Designing a nanobody against LSm1

The target was LSm1, a eukaryotic Sm-like protein involved in messenger RNA decay. The site lay mostly on its beta strands and neighbouring loops, where hydrophobic side chains sat beside backbone groups available for hydrogen bonding.

The target sequence: MSFSNASLCDEVDKKLIVVLRDGKKFIGVMRTFDQFANIILQDTVERIYVGNCYSDKYLGVFFIRGDNVVILGEIVCLEYESIG

The starting nanobody: EVQLVESGGGLVQPGGSLRLSCAASGVTFSDYAMGWFRQAPGKGREFVATHIYLDGGDRTNYADSVKGRFTISRDNAGNSVYLQMNSLRAEDTAVYYCLFVPISGSSGYSSEQYWGQGTQVTVSS

The two are predicted to dock like this:
Amino acid sequence: MSFSNASLCDEVDKKLIVVLRDGKKFIGVMRTFDQFANIILQDTVERIYVGNCYSDKYLGVFFIRGDNVVILGEIVCLEYESIG
Amino acid sequence: EVQLVESGGGLVQPGGSLRLSCAASGVTFSDYAMGWFRQAPGKGREFVATHIYLDGGDRTNYADSVKGRFTISRDNAGNSVYLQMNSLRAEDTAVYYCLFVPISGSSGYSSEQYWGQGTQVTVSS
Repeated sequence: MSFSNASLCDEVDKKLIVVLRDGKKFIGVMRTFDQFANIILQDTVERIYVGNCYSDKYLGVFFIRGDNVVILGEIVCLEYESIG
Repeated sequence: EVQLVESGGGLVQPGGSLRLSCAASGVTFSDYAMGWFRQAPGKGREFVATHIYLDGGDRTNYADSVKGRFTISRDNAGNSVYLQMNSLRAEDTAVYYCLFVPISGSSGYSSEQYWGQGTQVTVSS
């Protein structure tokens, strides 16, 4: 699956979930992309599901080649934006 | 092993300019991203600018707070990246960190990242 530059421009600086061809799921803030939809995420976690539960593994800055992305979606997370 | 050295920080009056440099050594990658983040006292690390170089192309991106005032660039050899900061404001006061992200063609994704020690920028009258 390929994503257009215009679509990715709308998602810059937003918290995204990214699902890859190998089934892994990453959540982070997209800070940049290039013309091939390669992506840099900030504050990235890998979300690992086991049954009805999940755990997150913190990764920090994370690079993803665009040809590995199957699904890209915006997450609205009230706790992420809450006053801590 | 990759090492990053930032330089060019200092004290400047509001409206002034500074140019930061980040020199990378031990670099063997042909594809990479480099960039700048900053951290003000008592605050988290904030994205400033990136430069990605992959498959012969490149792209820059800037945080909204610095667009039109800051410019990221690199030398043609690709071993150094620069941040030209114009029209500086008190809120630009921070330690500025250089980031280097090597890009592997085989894995499809990576958490490998390298950070410099930081250079202080202080904007004060």

Numbering ran sequentially along each chain, with no antibody scheme. All structures and effects on binding were computed, not measured.

In the starting model, the binder's CDR3 loop ran alongside target residues L59 to R65, with G108, S110 and Q113 hydrogen bonding to their backbone. CDR2 and the framework met the target between R31 and Q42.

1. The replacement of S to I at position 110, in CDR3, was predicted to impair binding relative to the starting design. The serine had paired backbone to backbone with target F63, whereas the isoleucine variant could not be placed reliably. A bulky, branched side chain may have been awkward for that pairing. The starting design remained the running best.

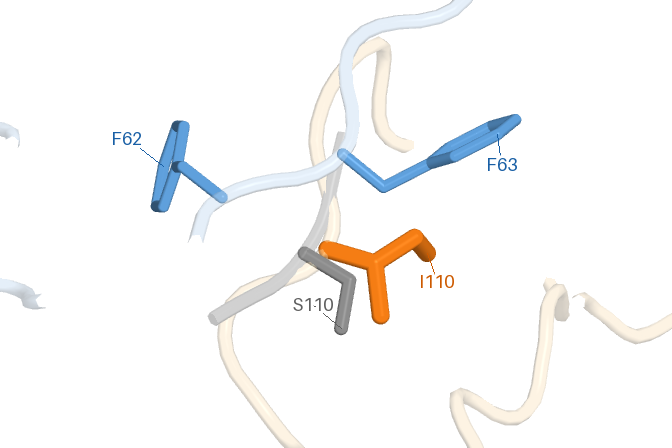
S to I at binder position 110, with the old side chain in gray, the new one in orange and target F62 and F63 in blue. The close-ups each come from a single predicted structure, whose polar contacts are dashed; the description keeps to bonds found in a majority of the models.

2. This round combined V to L at position 101 with S to V at position 107, both in CDR3, and predicted affinity was far higher. V101 had only grazed target I40, V61 and F63, while the longer leucine settled against V61. S107 had lacked a stable partner, while V107 hydrogen bonded through its backbone to target N68. The framework gained contacts with target T32, Q42 and V61, although others disappeared, including the bond from binder Y109 to target D22. Neither replacement could be credited alone, and both entered the running best.

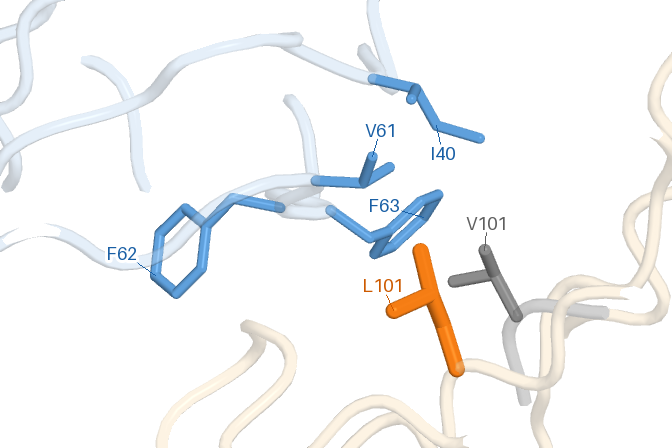
V to L at binder position 101, with target I40, V61, F62 and F63.

3. Changing L to I at position 101 was predicted to diminish binding sharply. Leucine had rested against target V61, but isoleucine only brushed V61 and F63, and binder V107 and G108 lost their backbone bonds to target N68. The side chains are equal in size, so shape probably mattered: like the original valine, isoleucine branches close to the backbone. Leucine stayed.

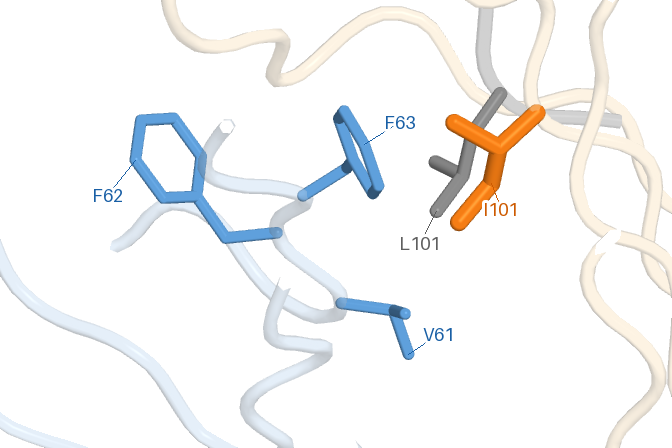
L to I at binder position 101, with target V61, F62 and F63.

4. With Y to N at position 109, in CDR3, predicted affinity was much lower. Tyrosine had lain against target L20, K24, F62 and I64, and asparagine retained only F62. Hydrogen bonds from binder G108 to target N68 and from the S110 side chain to target F63 also vanished. A small polar group apparently could not cover this largely hydrophobic patch, and tyrosine was kept.

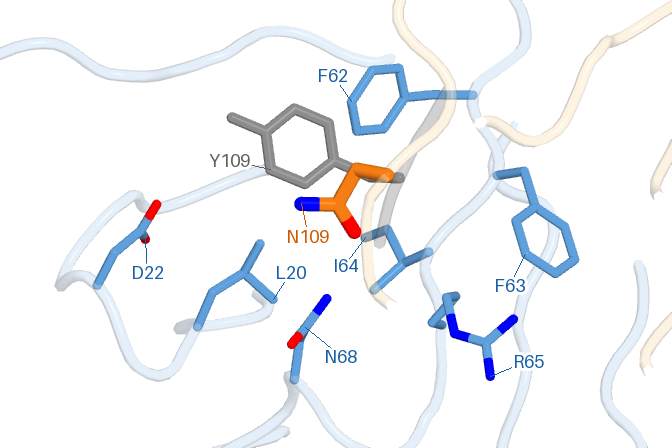
Y to N at binder position 109, with target residues including L20, F62 and I64.

5. Next came G to L at position 108, also in CDR3, which was predicted to be very harmful. The glycine backbone had hydrogen bonded to target R65 and N68, but leucine gave no dependable binding arrangement. Glycine can adopt backbone angles that other residues resist, and the loop may have needed that freedom. The replacement was dropped.

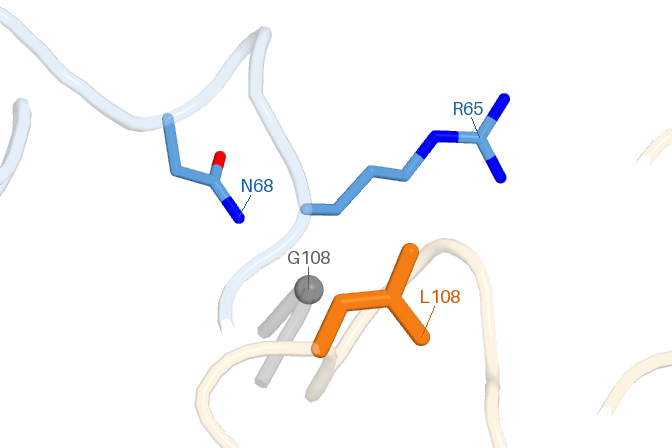
G to L at binder position 108, with target R65 and N68.

6. Together, L to P at position 101 and S to E at position 110 were predicted to impair binding severely. Proline touched target F63 in place of V61, and glutamate merely skimmed F62 and F63, without the serine's hydrogen bonds. The binder shifted, gaining contacts with target F33 and F36 and losing framework contacts with Q42. Either a stiffer loop or a charge beside aromatic rings could have been responsible, and neither replacement was kept.

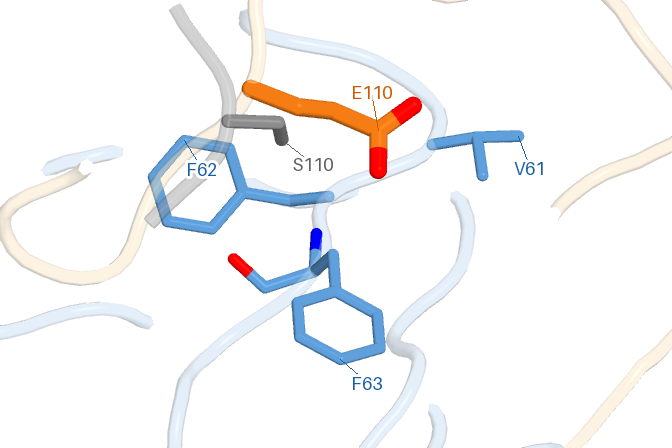
S to E at binder position 110, with target V61, F62 and F63.

7. The pairing of R to E at position 59, in CDR2, with I to V at position 103, in CDR3, was predicted to be harmless, leaving binding about the same. Arginine had leaned on target D34. Glutamate also reached target Q35 and F36 and hydrogen bonded to Q35, but brought its negative charge close to that of D34, perhaps cancelling the gain. Valine preserved the isoleucine's contact with target F63. The running best did not change.

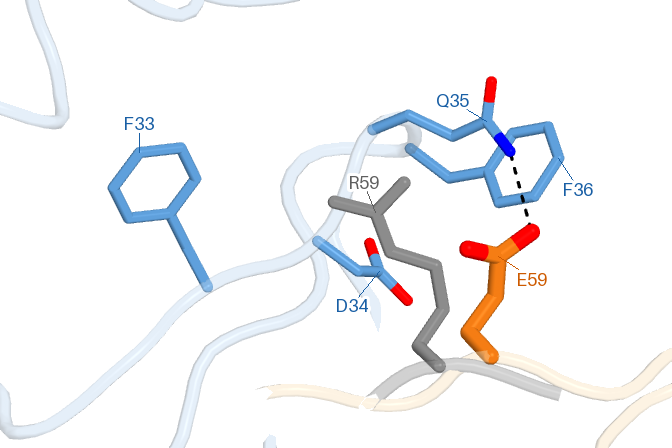
R to E at binder position 59, with target F33, D34, Q35 and F36.

8. Predicted affinity was far lower after G to Y at position 108. Tyrosine kept the backbone pairing with target R65 and added packing against R65 and N68. However, the backbone bond to N68 was lost, as was the bond from the binder's S110 side chain to target F63. Taken with the leucine result, this suggested that bulk here disturbed the loop's fit, and glycine remained.

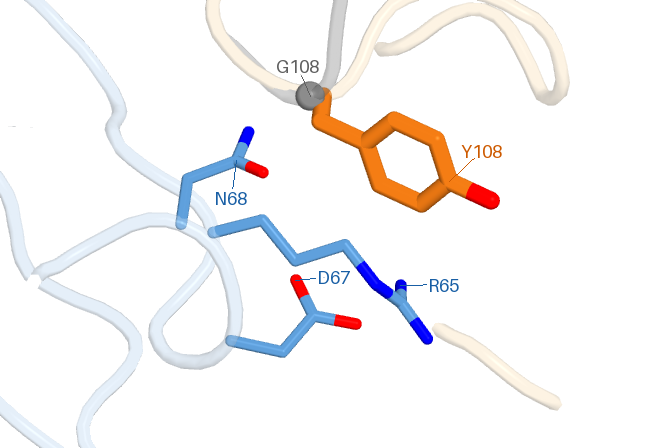
G to Y at binder position 108, with target R65, D67 and N68.

9. The replacement of Y to D at position 109 was predicted to diminish binding greatly. Where tyrosine had covered target L20, K24, F62 and I64, aspartate left the binder's placement uncertain. As with asparagine, the likely problem was the loss of a broad ring, here perhaps compounded by the cost of burying a charge. Tyrosine was retained.

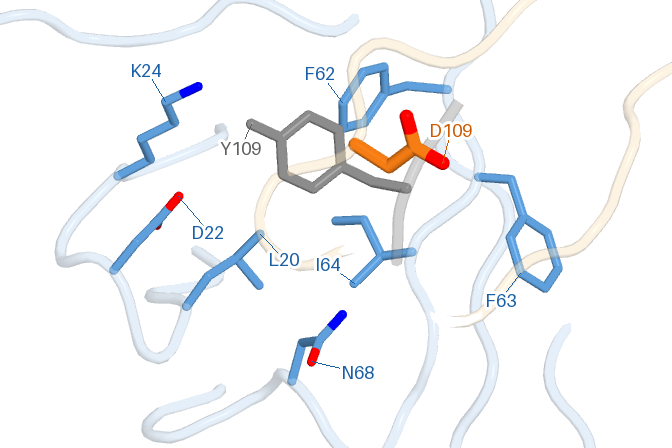
Y to D at binder position 109, with target residues including L20, D22, K24, F62 and I64.

10. Changing I to F at position 103 was predicted to be strongly harmful. Phenylalanine kept the isoleucine's contact with target F63 and extended to R65, but binder G108 lost its hydrogen bond to target N68. The larger ring may have nudged the loop out of position, and the running best kept isoleucine.

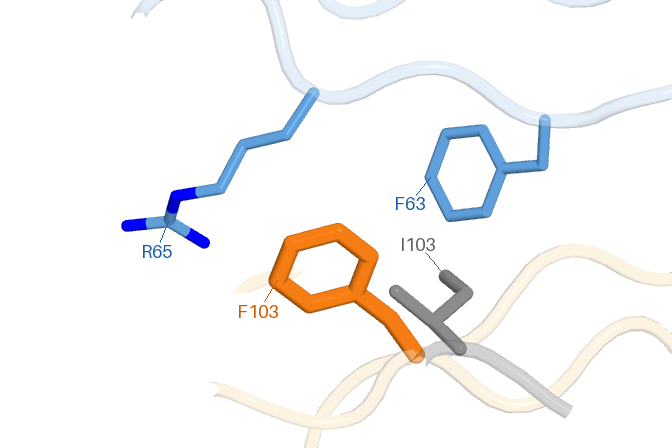
I to F at binder position 103, with target F63 and R65.

11. In this round, P to K at position 102, in CDR3, was predicted to improve binding. Neither residue made a lasting contact with the target, although binder Q113 regained the packing against target V61 seen at the start. Removing proline's constraint may have let the loop settle better. Lysine joined the running best.

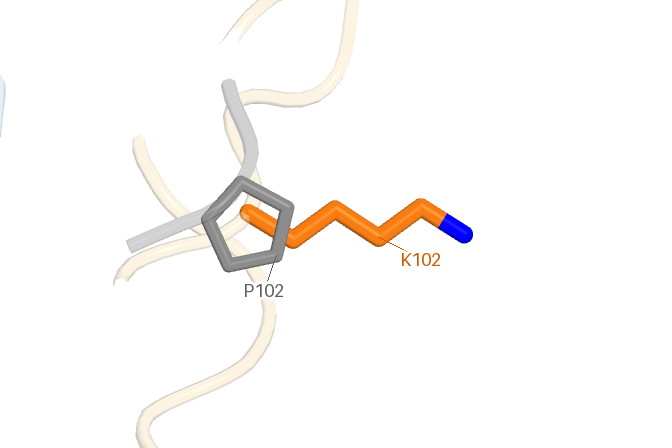
P to K at binder position 102, with no target residue near enough to be drawn.

12. With S to I at position 111, also in CDR3, predicted affinity was higher. Neither serine nor isoleucine engaged the target consistently at this stage, so the contacts did not explain the gain. Isoleucine was carried forward.

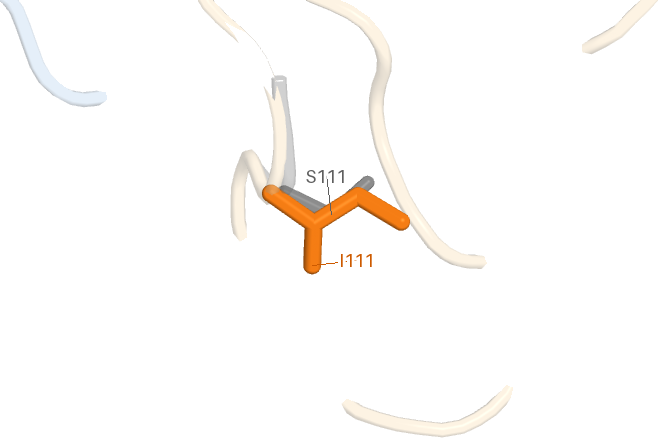
S to I at binder position 111, with no target residue near enough to be drawn.

13. The replacement of L to F at position 101 was predicted to impair binding substantially. Leucine had contacted target V61, while phenylalanine spread across I40, V61 and F63. Meanwhile, binder L54 lost its packing against target F63, and Q113 against target V61. The ring seemed to gain its contacts at the expense of other residues, and leucine stayed.

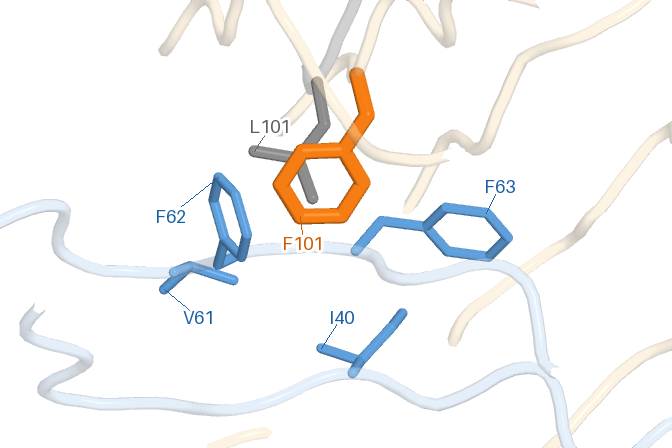
L to F at binder position 101, with target I40, V61, F62 and F63.

14. When T to A at position 50, in CDR2, accompanied L to F at position 101, predicted affinity was far below that of the running best. Threonine had sat against target I40, whereas alanine hardly reached T32 or I40. Phenylalanine touched target I40, V61, F62 and F63, and binder Q113 again lost its packing against V61. Any room freed by alanine apparently did not compensate, and both replacements were discarded.

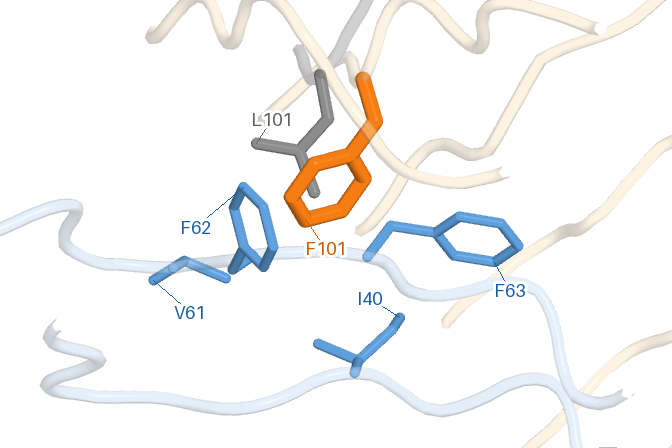
L to F at binder position 101 in this round, with target I40, V61, F62 and F63.

15. Changing Q to N at position 113, in CDR3, was predicted to diminish binding. Asparagine kept the hydrogen bonds to the backbone of target L59 and V61 but no longer packed against V61. Glutamine's extra methylene group probably allowed it to do both jobs, and it was retained.

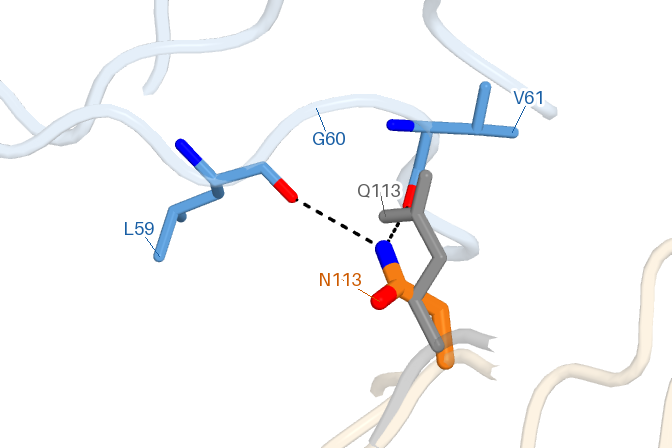
Q to N at binder position 113, with target L59, G60 and V61.

16. Predicted affinity was essentially unchanged by M to S at position 34, in CDR1. Neither residue had a persistent target partner, and a new contact between binder L101 and target F62 brought no evident advantage. Methionine stayed.

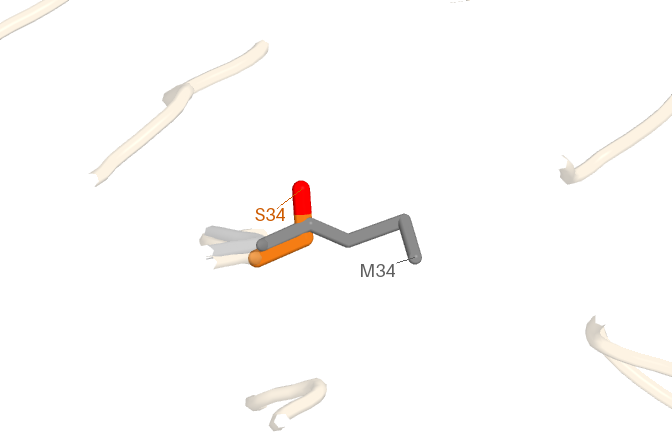
M to S at binder position 34, with no target residue near enough to be drawn.

17. The replacement of I to K at position 103 was predicted to be very harmful. Isoleucine had rested on target F63, and lysine yielded no trustworthy model of the complex. A positive charge may have been poorly suited to this hydrophobic contact near target R65. Isoleucine was kept.

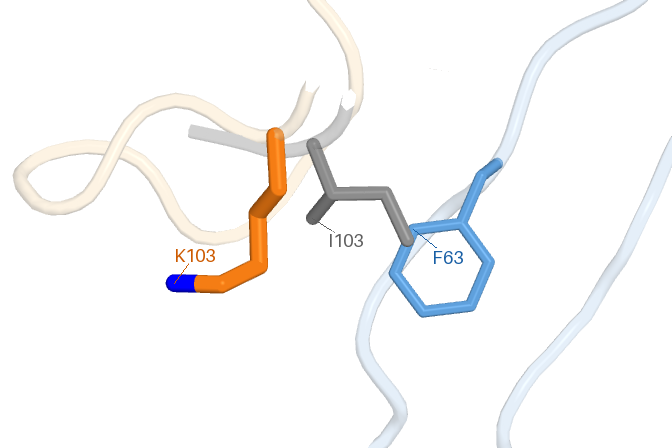
I to K at binder position 103, with target F63.

The overall best design came from round 12, with predicted affinity far higher than at the start and a confidently modelled interface. It carried V to L at position 101, P to K at position 102, S to V at position 107 and S to I at position 111.

Its sequence: EVQLVESGGGLVQPGGSLRLSCAASGVTFSDYAMGWFRQAPGKGREFVATHIYLDGGDRTNYADSVKGRFTISRDNAGNSVYLQMNSLRAEDTAVYYCLFLKISGSVGYSIEQYWGQGTQVTVSS

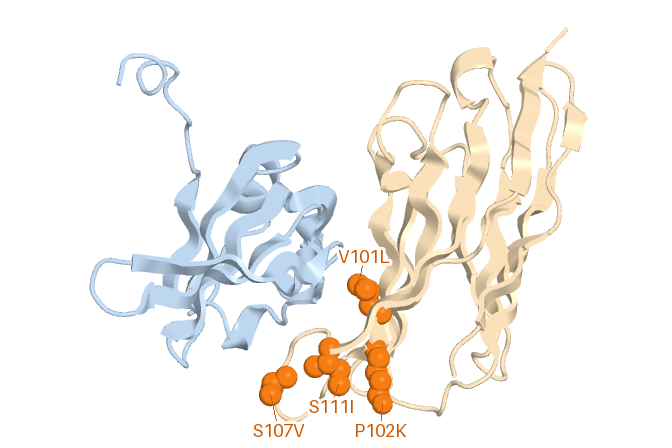
The final complex, with the target in pale blue, the binder in pale orange and side chains that differ from the start as orange spheres.

What, then, did LSm1 want from a binder? The predictions favored a CDR3 hydrogen bonded along the target from L59 to N68, with closely fitted hydrophobic side chains. On the binder, that meant leucine at 101 against target V61, a modest aliphatic residue at 103 against target F63, and tyrosine at 109 over target L20, K24, F62 and I64. Glycine at 108, serine at 110 and glutamine at 113 supplied hydrogen bonds. Framework F37 and F47 added packing, while CDR2 residues D55 and R59 formed salt bridges with target R65 and D34, respectively. Binder K102 and I111 were favored without steady contacts of their own, and V107 was only introduced alongside L101.

The predictions disfavored bulk at 108, small polar or charged residues at 109, larger residues at 110, a shorter side chain at 113, isoleucine or phenylalanine at 101, and phenylalanine or lysine at 103. They favored preserving the fit of the whole loop over enlarging any one residue's footprint on the target.